The target is a DUF2795 domain-containing protein from Saccharothrix.

Target sequence: MPEPTVRDHLRDCLAEVAFPASRNTLLDAAIGHGDPTAVQALREIPKRDYADLSAVFAAVSAEDPGA

Starting antibody Fv, numbered sequentially along each chain: VH: EVQLVQSGAEVKKPGASVKVSCKASGFKSKLPYLHWVRQRPGQGLEWIGWIDADVGYAMFDPKFQGKARITVDASISTAYLELSRLRSDDTAVYYCSRGWLKYWGQGTLVTVSS VL: AVVMTQTPLSLPVTLGQPASISCKSSQSLVFDEDFAFLNWFQQRPGQSPKRLIYLASRRDSGVPDRFSGSGSGTDFTLKISRVEAEDLGVYYCWQFLQEPHTFGQGTKLEIK

Computed backbone of the complex, before any changes:
Amino acid sequence: MPEPTVRDHLRDCLAEVAFPASRNTLLDAAIGHGDPTAVQALREIPKRDYADLSAVFAAVSAEDPGA
Amino acid sequence: EVQLVQSGAEVKKPGASVKVSCKASGFKSKLPYLHWVRQRPGQGLEWIGWIDADVGYAMFDPKFQGKARITVDASISTAYLELSRLRSDDTAVYYCSRGWLKYWGQGTLVTVSS
Amino acid sequence: AVVMTQTPLSLPVTLGQPASISCKSSQSLVFDEDFAFLNWFQQRPGQSPKRLIYLASRRDSGVPDRFSGSGSGTDFTLKISRVEAEDLGVYYCWQFLQEPHTFGQGTKLEIK
């Protein structure tokens, strides 16, 4: 799960998005809301379709491989 | 209905500080983030910086590092720009803005003169 | 920082004629081949700036359709198909892909 503040930003920006949705659809919604935190989080997730908001949260909270 | 209302004009002497306020109303989001932009007389727009107070981040253009400070009082939906060690070339209109600069305050003239 | 260069800096026009304003960035403003993080603004004399175009080509609501934005990579254009008296003022581009976010110098649109 993403940090609670980031989760709140994403939930707010993506509330009206119809799922399944592509990463670009999600990013477009966050840019339209003018939410820098949501935009930053969504720029870092894979460019693919997401089935629901939980899938988005999982992708945002995932660490890149490496350590 | 969405509105950014700024405090009134200020006249300051060199070396002083000023604090400009920007009160937000009509926004549904409780996420207090906004930008500050400067416009010196007869000149273009200059981005100063932005803050997202929920996550505790502020970012500034390097030429305003140490000059500008942005703070937020979320209880009254108000952001502040504080400028220190004012010089005559800090004379400008200062704007607050939200939504990737979709919404703008009316501007606050700060005049710095000896 | 990303440098934004507008040309021309002054654009004399005849009402009813087209106008075209260029904005060039020192680095690509395109994220992941799909988003150009560039906005256009109009500032009429004595007023706060008003956003016209976001993400290079998307017109804000209430903006007349004689305004259009286009471009990719580092080259962007704002066009006014037929200039009206209310269009006179200064136009700015602004990038928000990288911090610090940066404005172009502005283009003053004025009567010949």
């Amino acid at each position: 799960m993403p940090e609670p503040t980031v989760r709140d930003h994403l939930r707010d920006c993506l509330a009206e998005v119809a799922f399944p949705a592509s990463r670009n659809t999600l990013l477009d919604a966050a840019i339209g809301h003018g939410d820098p935190t949501a935009v930053q989080a969504l720029r870092e997730i894979p460019k693919r379709d997401y089935a629901d908001l939980s899938a988005v949260f999982a992708a945002v909270s995932a660490e890149d491989p490496g350590a | 209905e969405v509105q950014l209302v700024q405090s009134g004009a200020e006249v300051k002497k060199p070396g002083a500080s000023v604090k400009v306020s920007c009160k937000a109303s009509g926004f549904k989001s409780k996420l207090p983030y906004l930008h500050w932009v400067r416009q010196r007389p007869g000149q273009g727009l200059e981005w100063i910086g932005w803050i997202d107070a929920d996550v505790g981040y502020a970012m500034f253009d390097p030429k305003f590092q140490g000059k500008a400070r942005i703070t937020v009082d979320a209880s009254i939906s108000t952001a502040y720009l504080e400028l220190s060690r004012l010089r005559s070339d800090d004379t400008a209109v200062y704007y607050c803005s939200r939504g990737w600069l979709k919404y703008w305050g009316q501007g606050t003239l700060v005049t710095v003169s000896s | 920082a990303v440098v934004m260069t507008q040309t021309p800096l002054s654009l004399p026009v005849t009402l009813g004629q087209p106008a075209s304003i260029s904005c060039k960035s020192s680095q690509s403003l395109v994220f992941d081949e799909d988003f150009a993080f560039l906005n256009w603004f109009q500032q009429r004399p004595g007023q706060s700036p008003k956003r016209l175009i976001y993400l290079a080509s998307r017109r804000d609501s209430g903006v007349p359709d004689r305004f259009s934005g286009s471009g990719s990579g580092t080259d962007f254009t704002l066009k006014i198909s037929r200039v009206e008296a209310e269009d006179l003022g200064v136009y700015y581009c602004w990038q928000f892909l990288q911090e610090p976010h940066t404005f172009g110098q502005g283009t003053k649109l004025e009567i010949k």

All structures and binding effects described here are computed predictions, not measurements.

## Step 1: Heavy CDR-H1 and light CDR-L3

Is binding diminished by heavy P32R and Y33F with light L97F and H101Y?

Prediction: No, it is enhanced, and this variant replaces the starting design as the reference. Heavy P32 has no stable contact, whereas arginine hydrogen-bonds to target H9 and forms a salt bridge with target D12. Heavy F33 keeps the tyrosine's contacts with target D35 and P36 and adds H9.

Light F97 turns a glancing contact with target R43 into packing and a backbone hydrogen bond, while light Y101 newly brushes target P36. No single substitution can take the credit.

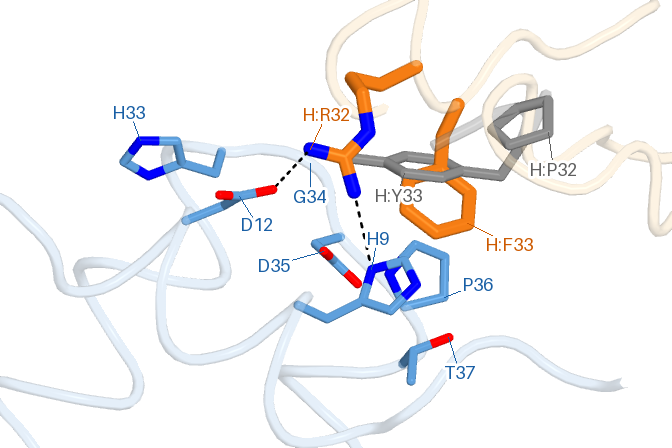
Heavy Y33F and P32R near target H9, D12, D35 and P36, with old side chains gray, new ones orange and target residues blue. The close-ups each come from a single predicted structure, whose polar contacts are dashed; the text goes by what most predictions agree on, which may be fewer bonds.

## Step 2: Heavy 33

Should I prioritize heavy F33A when choosing which binders to make?

Prediction: Yes; binding rises, and this becomes the reference. Alanine gives up the ring's contacts with target H9 and D35 but keeps P36. Nearby, heavy D52 and D54 gain hydrogen bonds to target T37 and H9 respectively, suggesting that a smaller side chain lets CDR-H2 settle closer.

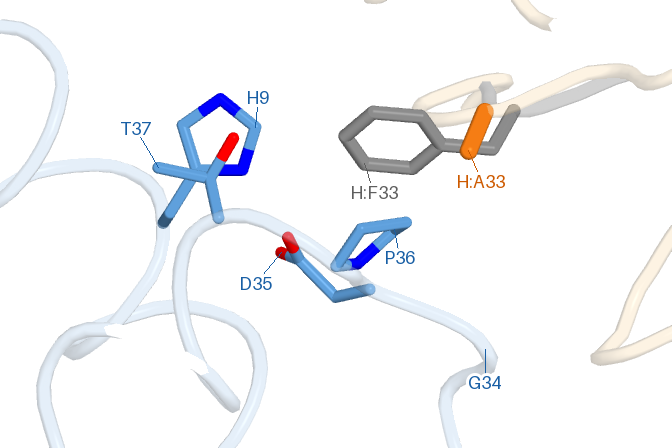
Heavy F33A with target H9, D35, P36 and T37.

## Step 3: Light 32

Would light D32E hurt the binder's grip on the target?

Prediction: No, binding should hold about steady, and the reference stays. Either acid forms a salt bridge with target R23, so the extra length appears to add little.

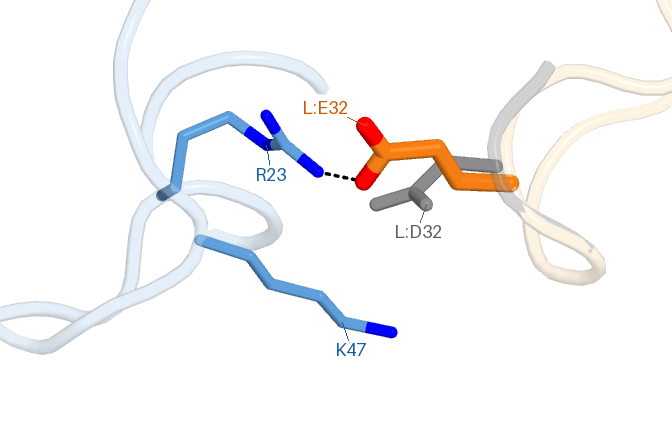
Light D32E beside target R23 and K47.

## Step 4: Isoleucine in both chains

Heavy R32I and V55I with light L55I: keep or toss, binding-wise?

Prediction: Toss; binding worsens greatly. Isoleucine at heavy 32 loses arginine's salt bridge to target D12, its packing against H9 and its hydrogen bond to the D8 backbone. Heavy I55 and light I55 still meet target T5 and I31 respectively. The lost arginine is a plausible cause, though untested alone, and heavy W100 also loses its hold on target I31.

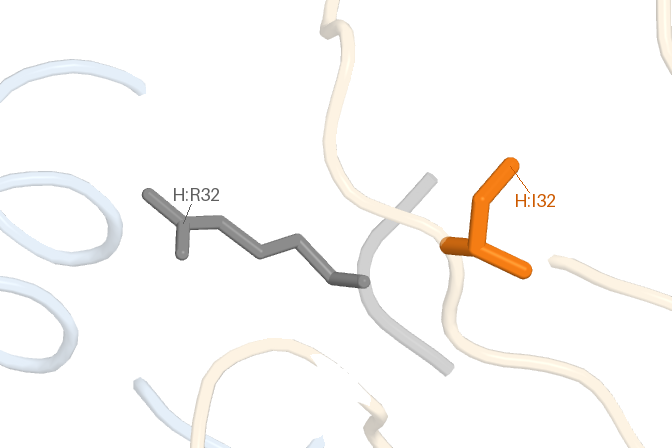
Heavy R32I, with the old binder overlaid on the new pose and no target residue near enough to draw.

## Step 5: Light 35

Is binding to the target diminished in the light F35L variant?

Prediction: Yes, greatly, so phenylalanine stays. Its ring lies across target N24, L27, D28 and I31, while leucine reaches only N24 and L27. Covering this stretch of helix seems to take breadth as well as hydrophobicity.

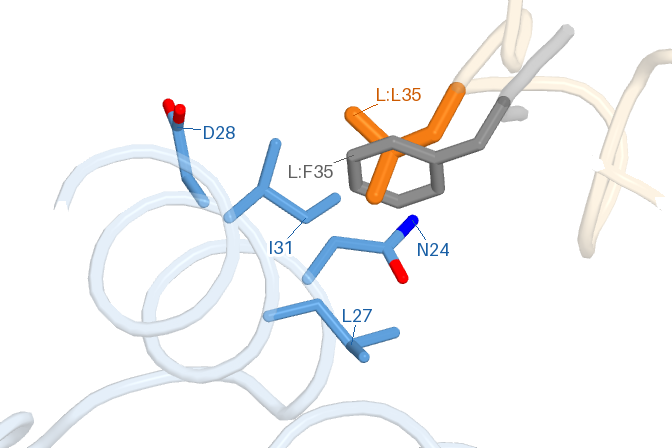
Light F35L against target N24, L27, D28 and I31.

## Step 6: Heavy 55

Does heavy V55S deserve priority among the binders to make?

Prediction: Yes; binding rises, and the substitution joins the reference. Valine and serine both rest against target T5, so the contacts do not explain the gain.

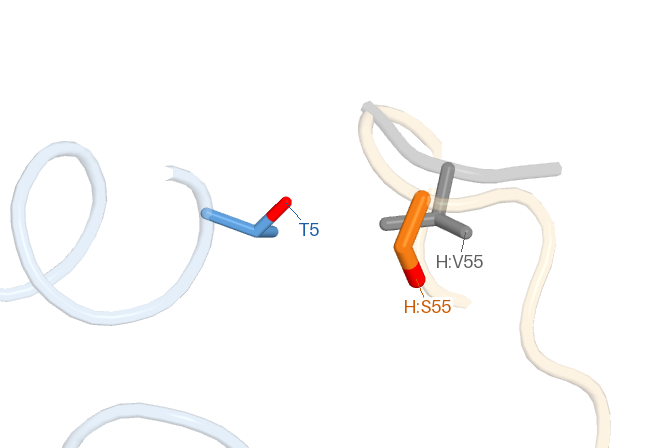
Heavy V55S next to target T5.

## Step 7: Aromatic positions

Would heavy W50M with light F31W, F37V and F97Y hurt the binder's grip?

Prediction: Yes, binding would weaken sharply, and the reference stands. In the reference, heavy W50 lies against target P36, and the light-chain rings together cover target R23, L27, I31, V39 and R43. The variant cannot be placed reliably on the target, so its contacts and the substitution responsible are unknown.

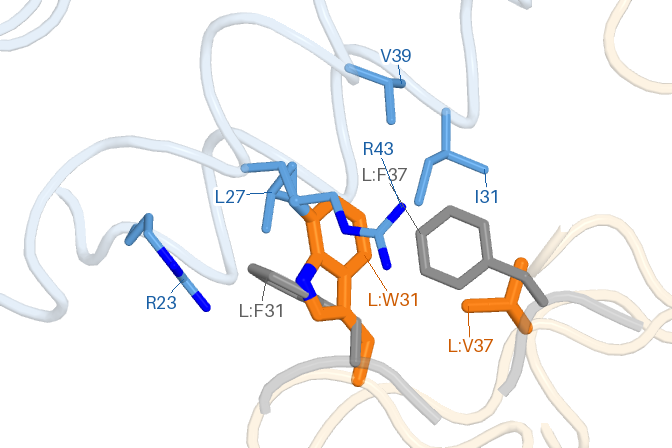
Light F31W and F37V with target R23, L27, I31, V39 and R43.

## Step 8: Phenylalanine at heavy 33

Heavy A33F: keep or toss for binding?

Prediction: Toss; binding worsens. The ring adds target H9 and D35 to alanine's contact with P36, but heavy D52 and D54 lose their respective hydrogen bonds to target T37 and H9. This mirrors step 2 and supports the idea that bulk here costs neighboring residues their contacts.

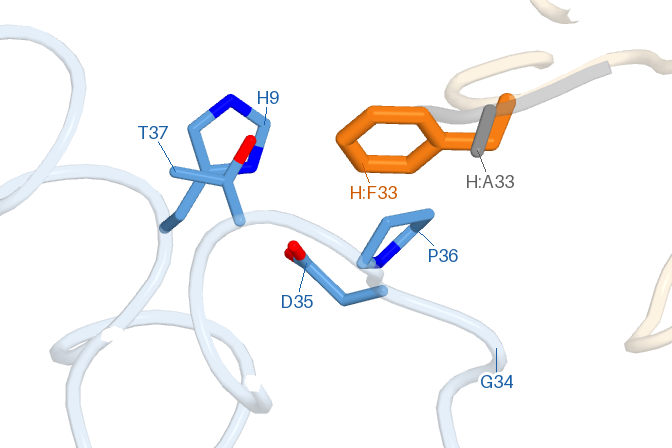
Heavy A33F near target H9, D35, P36 and T37.

## Step 9: Heavy 54 and 99, light 34

Do heavy D54L and G99Y with light D34A diminish binding?

Prediction: No, they enhance it, and all three enter the reference. Heavy L54 trades aspartate's hydrogen bond to target H9 for packing along T5, D8 and H9. Heavy Y99 rests on target H33, where glycine only grazes target G34.

Light A34 gives up a hydrogen bond to target N24 and a salt bridge with K47, but light D32 picks up a bond to target N24. The added packing may outweigh the polar losses, although the individual effects cannot be separated.

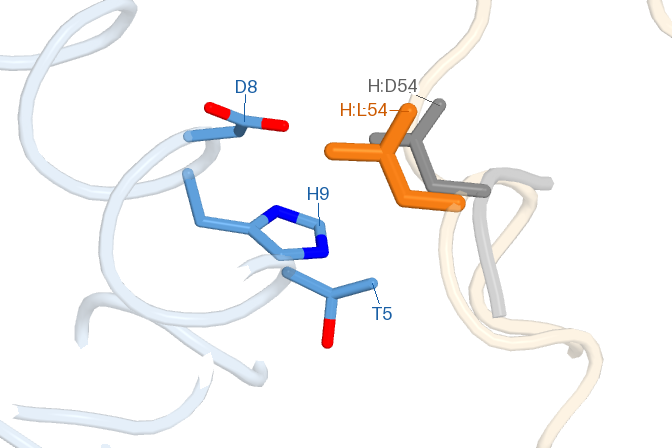
Heavy D54L alongside target T5, D8 and H9.

## Step 10: Across the light-chain loops

Should I prioritize a binder carrying light D32E, R58Y and F97I?

Prediction: No, deprioritize it; binding falls steeply. In the reference, light D32 pairs with target R23 and K47, light R58 pairs with target D28, and light F97 lies against target R43. No dependable model of the new complex emerges. Losing the charge at light 58 or the ring at light 97 could matter, since light D32E alone is tolerated in step 3.

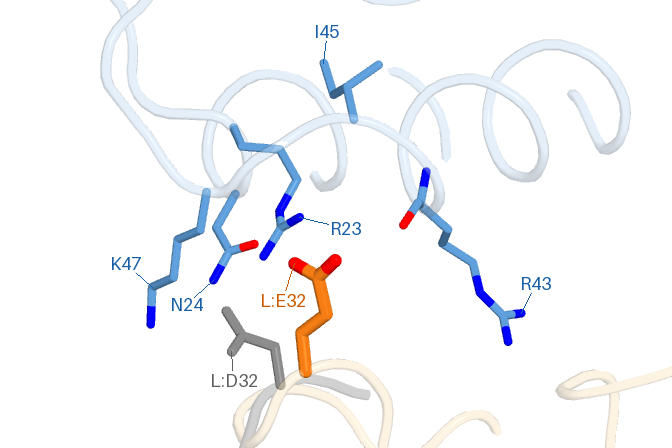
Light D32E near target R23, N24 and K47, with the variant overlaid on the earlier design's pose.

## Step 11: Charges and hydroxyls

Would heavy A33D and L54K with light F35Y and F37Y loosen the binder's grip?

Prediction: Yes, they would weaken binding, and none is kept. Heavy D33 only skims target G34 and P36, losing alanine's packing, and light Y35 retains just target D28 from the patch phenylalanine covers. Heavy K54 keeps leucine's contacts and adds a salt bridge to target D12, while light Y37 exchanges target V39 for R43. The lost packing may outweigh the new charge pair.

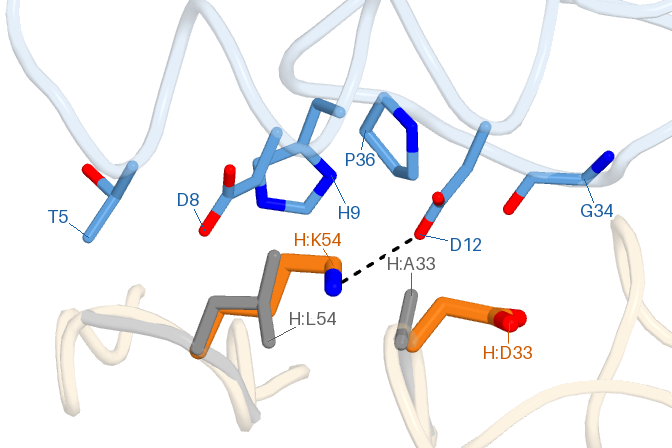
Heavy L54K and A33D with target T5, D8, H9, D12, G34 and P36.

## Step 12: Heavy 52

Heavy D52L: keep or toss, as far as binding goes?

Prediction: Toss; binding worsens. Leucine still touches target H9 but cannot make aspartate's hydrogen bonds to target H9 and T37. Heavy L54 and S55 also lose contact with target T5, which suggests that the aspartate positions the loop.

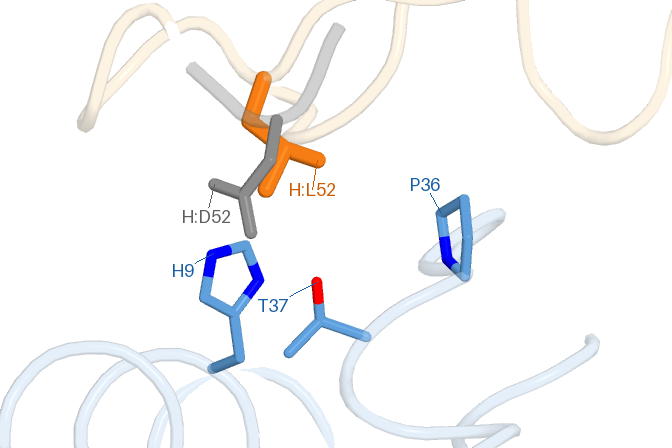
Heavy D52L beside target H9, P36 and T37.

## Step 13: Heavy 33 and 54, light 97

Is binding diminished by heavy A33Y and L54D with light F97Q?

Prediction: Yes, greatly, and the reference is unchanged. Heavy Y33 reaches beyond target P36 to H9, G34, D35 and the H33 backbone. Heavy D54 hydrogen-bonds to target H9 but stops packing against it and D8, and light Q97 hydrogen-bonds to target R43 without the ring's packing. Bulk at heavy 33 and lost packing elsewhere may both contribute.

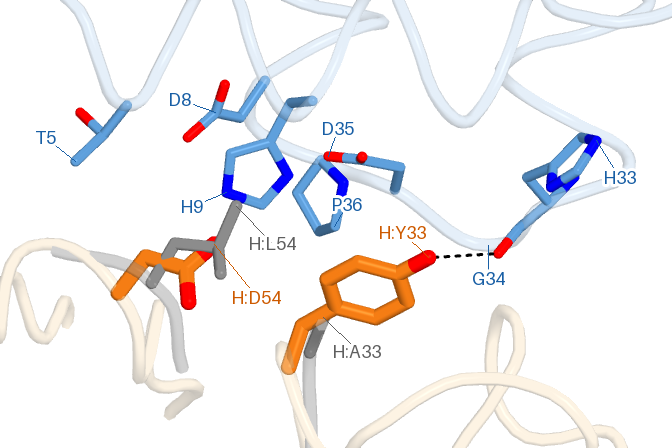
Heavy A33Y and L54D with target T5, D8, H9 and H33 through P36.

## Step 14: Heavy 33, 52 and 54, light 58

Should heavy A33N, D52Y and L54F with light R58Y be a priority to make?

Prediction: No, deprioritize the set; binding falls sharply. It replaces heavy-chain residues that meet target T5, D8, H9, P36 and T37, and removes the light-chain charge that pairs with target D28. The variant's placement is too uncertain to show which change matters.

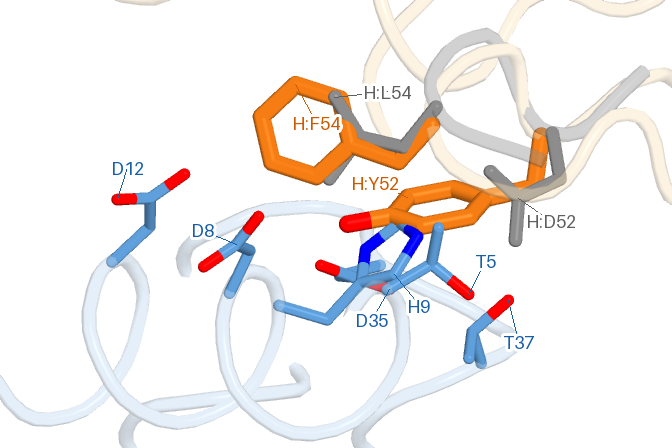
Heavy D52Y and L54F near target T5, D8, H9 and T37, with the variant superimposed on the earlier design's pose.

## Step 15: Heavy 100

Would heavy W100F hurt the binder's hold on the target?

Prediction: No, binding should stay about level, and the reference keeps tryptophan. Phenylalanine covers the same target residues, I31, G34, D35, P36 and V39, but cannot hydrogen-bond to the I31 backbone. Aromatic packing appears to matter more than that bond.

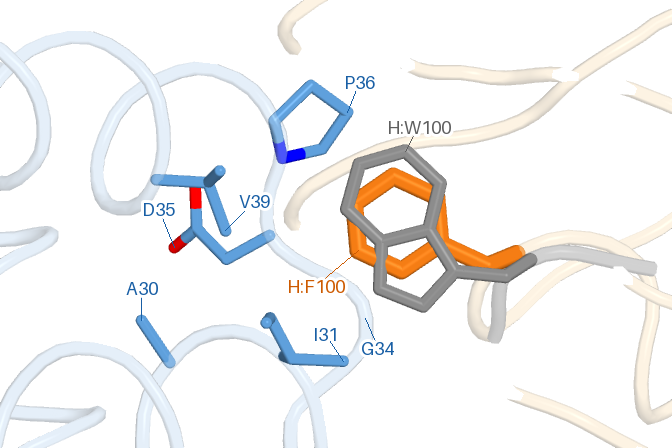
Heavy W100F among target I31, G34, D35, P36 and V39.

## Step 16: Leucine at heavy 33

Heavy A33L: keep or toss, binding-wise?

Prediction: Toss; binding worsens greatly. Leucine keeps target P36 and adds D35, but heavy D52 loses its hydrogen bond to target T37, as it does with phenylalanine here. Crowding is again a likely cause, this time without a ring.

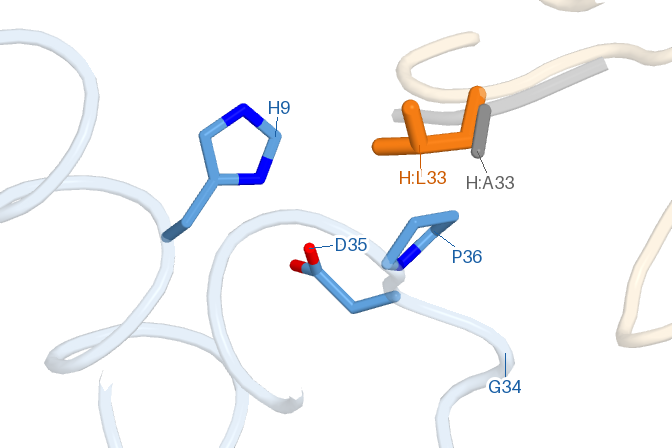
Heavy A33L near target H9, G34, D35 and P36.

## Step 17: Light CDR-L1

Is binding diminished in the variant with light F31P, D32L, F35I and F37Y?

Prediction: Yes, severely, so the reference stays. Its light F31, F35 and F37 line the target surface around L27 and I31, and light D32 pairs with target R23 and K47. The variant has no trustworthy bound structure, so lost rings and lost charge are only a possible explanation.

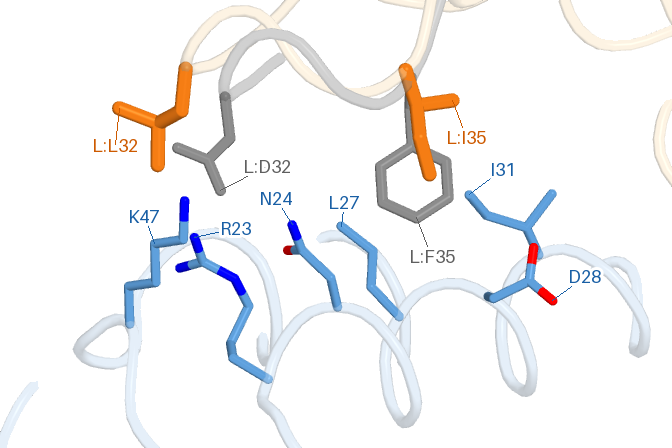
Light D32L and F35I near target R23, N24, L27, I31 and K47, with the variant placed on the earlier design's pose.

## Step 18: Light 32 in a new setting

With light A34 now in the reference, should I prioritize light D32E?

Prediction: There is no particular reason to; binding is about unchanged, and aspartate stays. Glutamate keeps the salt bridge to target R23 but loses aspartate's contacts with target K47 and N24. Together with step 3, this suggests that those extra contacts contribute little.

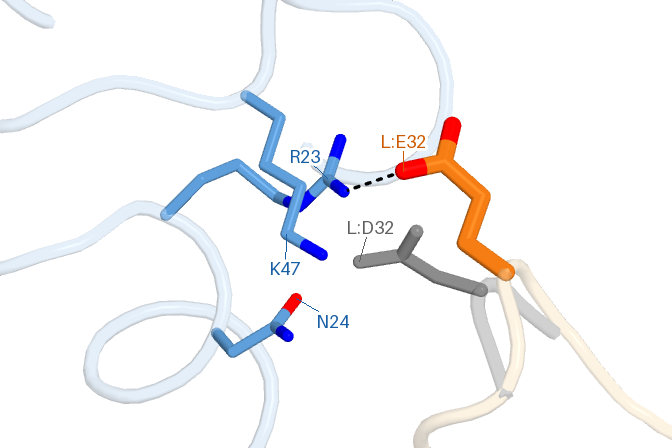
Light D32E with target R23, N24 and K47.

## What the target wants from a binder

The best design overall is the reference from step 9, predicted to bind far better than the start, with a confidently modelled interface. It carries heavy P32R, Y33A, D54L, V55S and G99Y, and light D34A, L97F and H101Y.

Final sequence: VH: EVQLVQSGAEVKKPGASVKVSCKASGFKSKLRALHWVRQRPGQGLEWIGWIDALSGYAMFDPKFQGKARITVDASISTAYLELSRLRSDDTAVYYCSRYWLKYWGQGTLVTVSS VL: AVVMTQTPLSLPVTLGQPASISCKSSQSLVFDEAFAFLNWFQQRPGQSPKRLIYLASRRDSGVPDRFSGSGSGTDFTLKISRVEAEDLGVYYCWQFFQEPYTFGQGTKLEIK

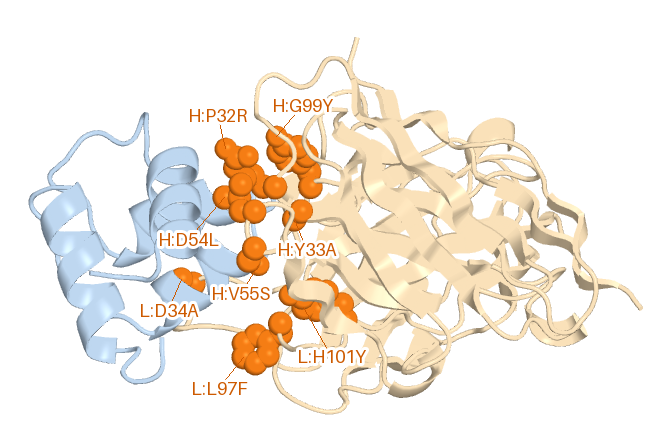
The whole final complex, with the target pale blue, the binder pale orange and side chains that differ from the start as orange spheres.

Around target H9, P36 and T37, the predictions favor a small alanine at heavy 33 and a hydrogen-bonding aspartate at heavy 52. They also prefer serine to valine at heavy 55. Heavy R32 against target D12, heavy L54 along target T5, D8 and H9, and heavy Y99 on target H33 belong to favored combinations, though none is tested alone.

Aromatic rings carry much of the remaining modelled interface. The clearest case is light F35, across target L27 and I31, while heavy 100 accepts tryptophan or phenylalanine. Heavy W50 and light F31, F37 and F97 look worth retaining, as does light R58 opposite target D28, but only on evidence from grouped substitutions. Either acid at light 32 suits target R23.

The predictions argue against bulk at heavy 33 and against leucine at heavy 52 or light 35. They also counsel checking what a larger side chain costs its neighbors before valuing its extra contacts.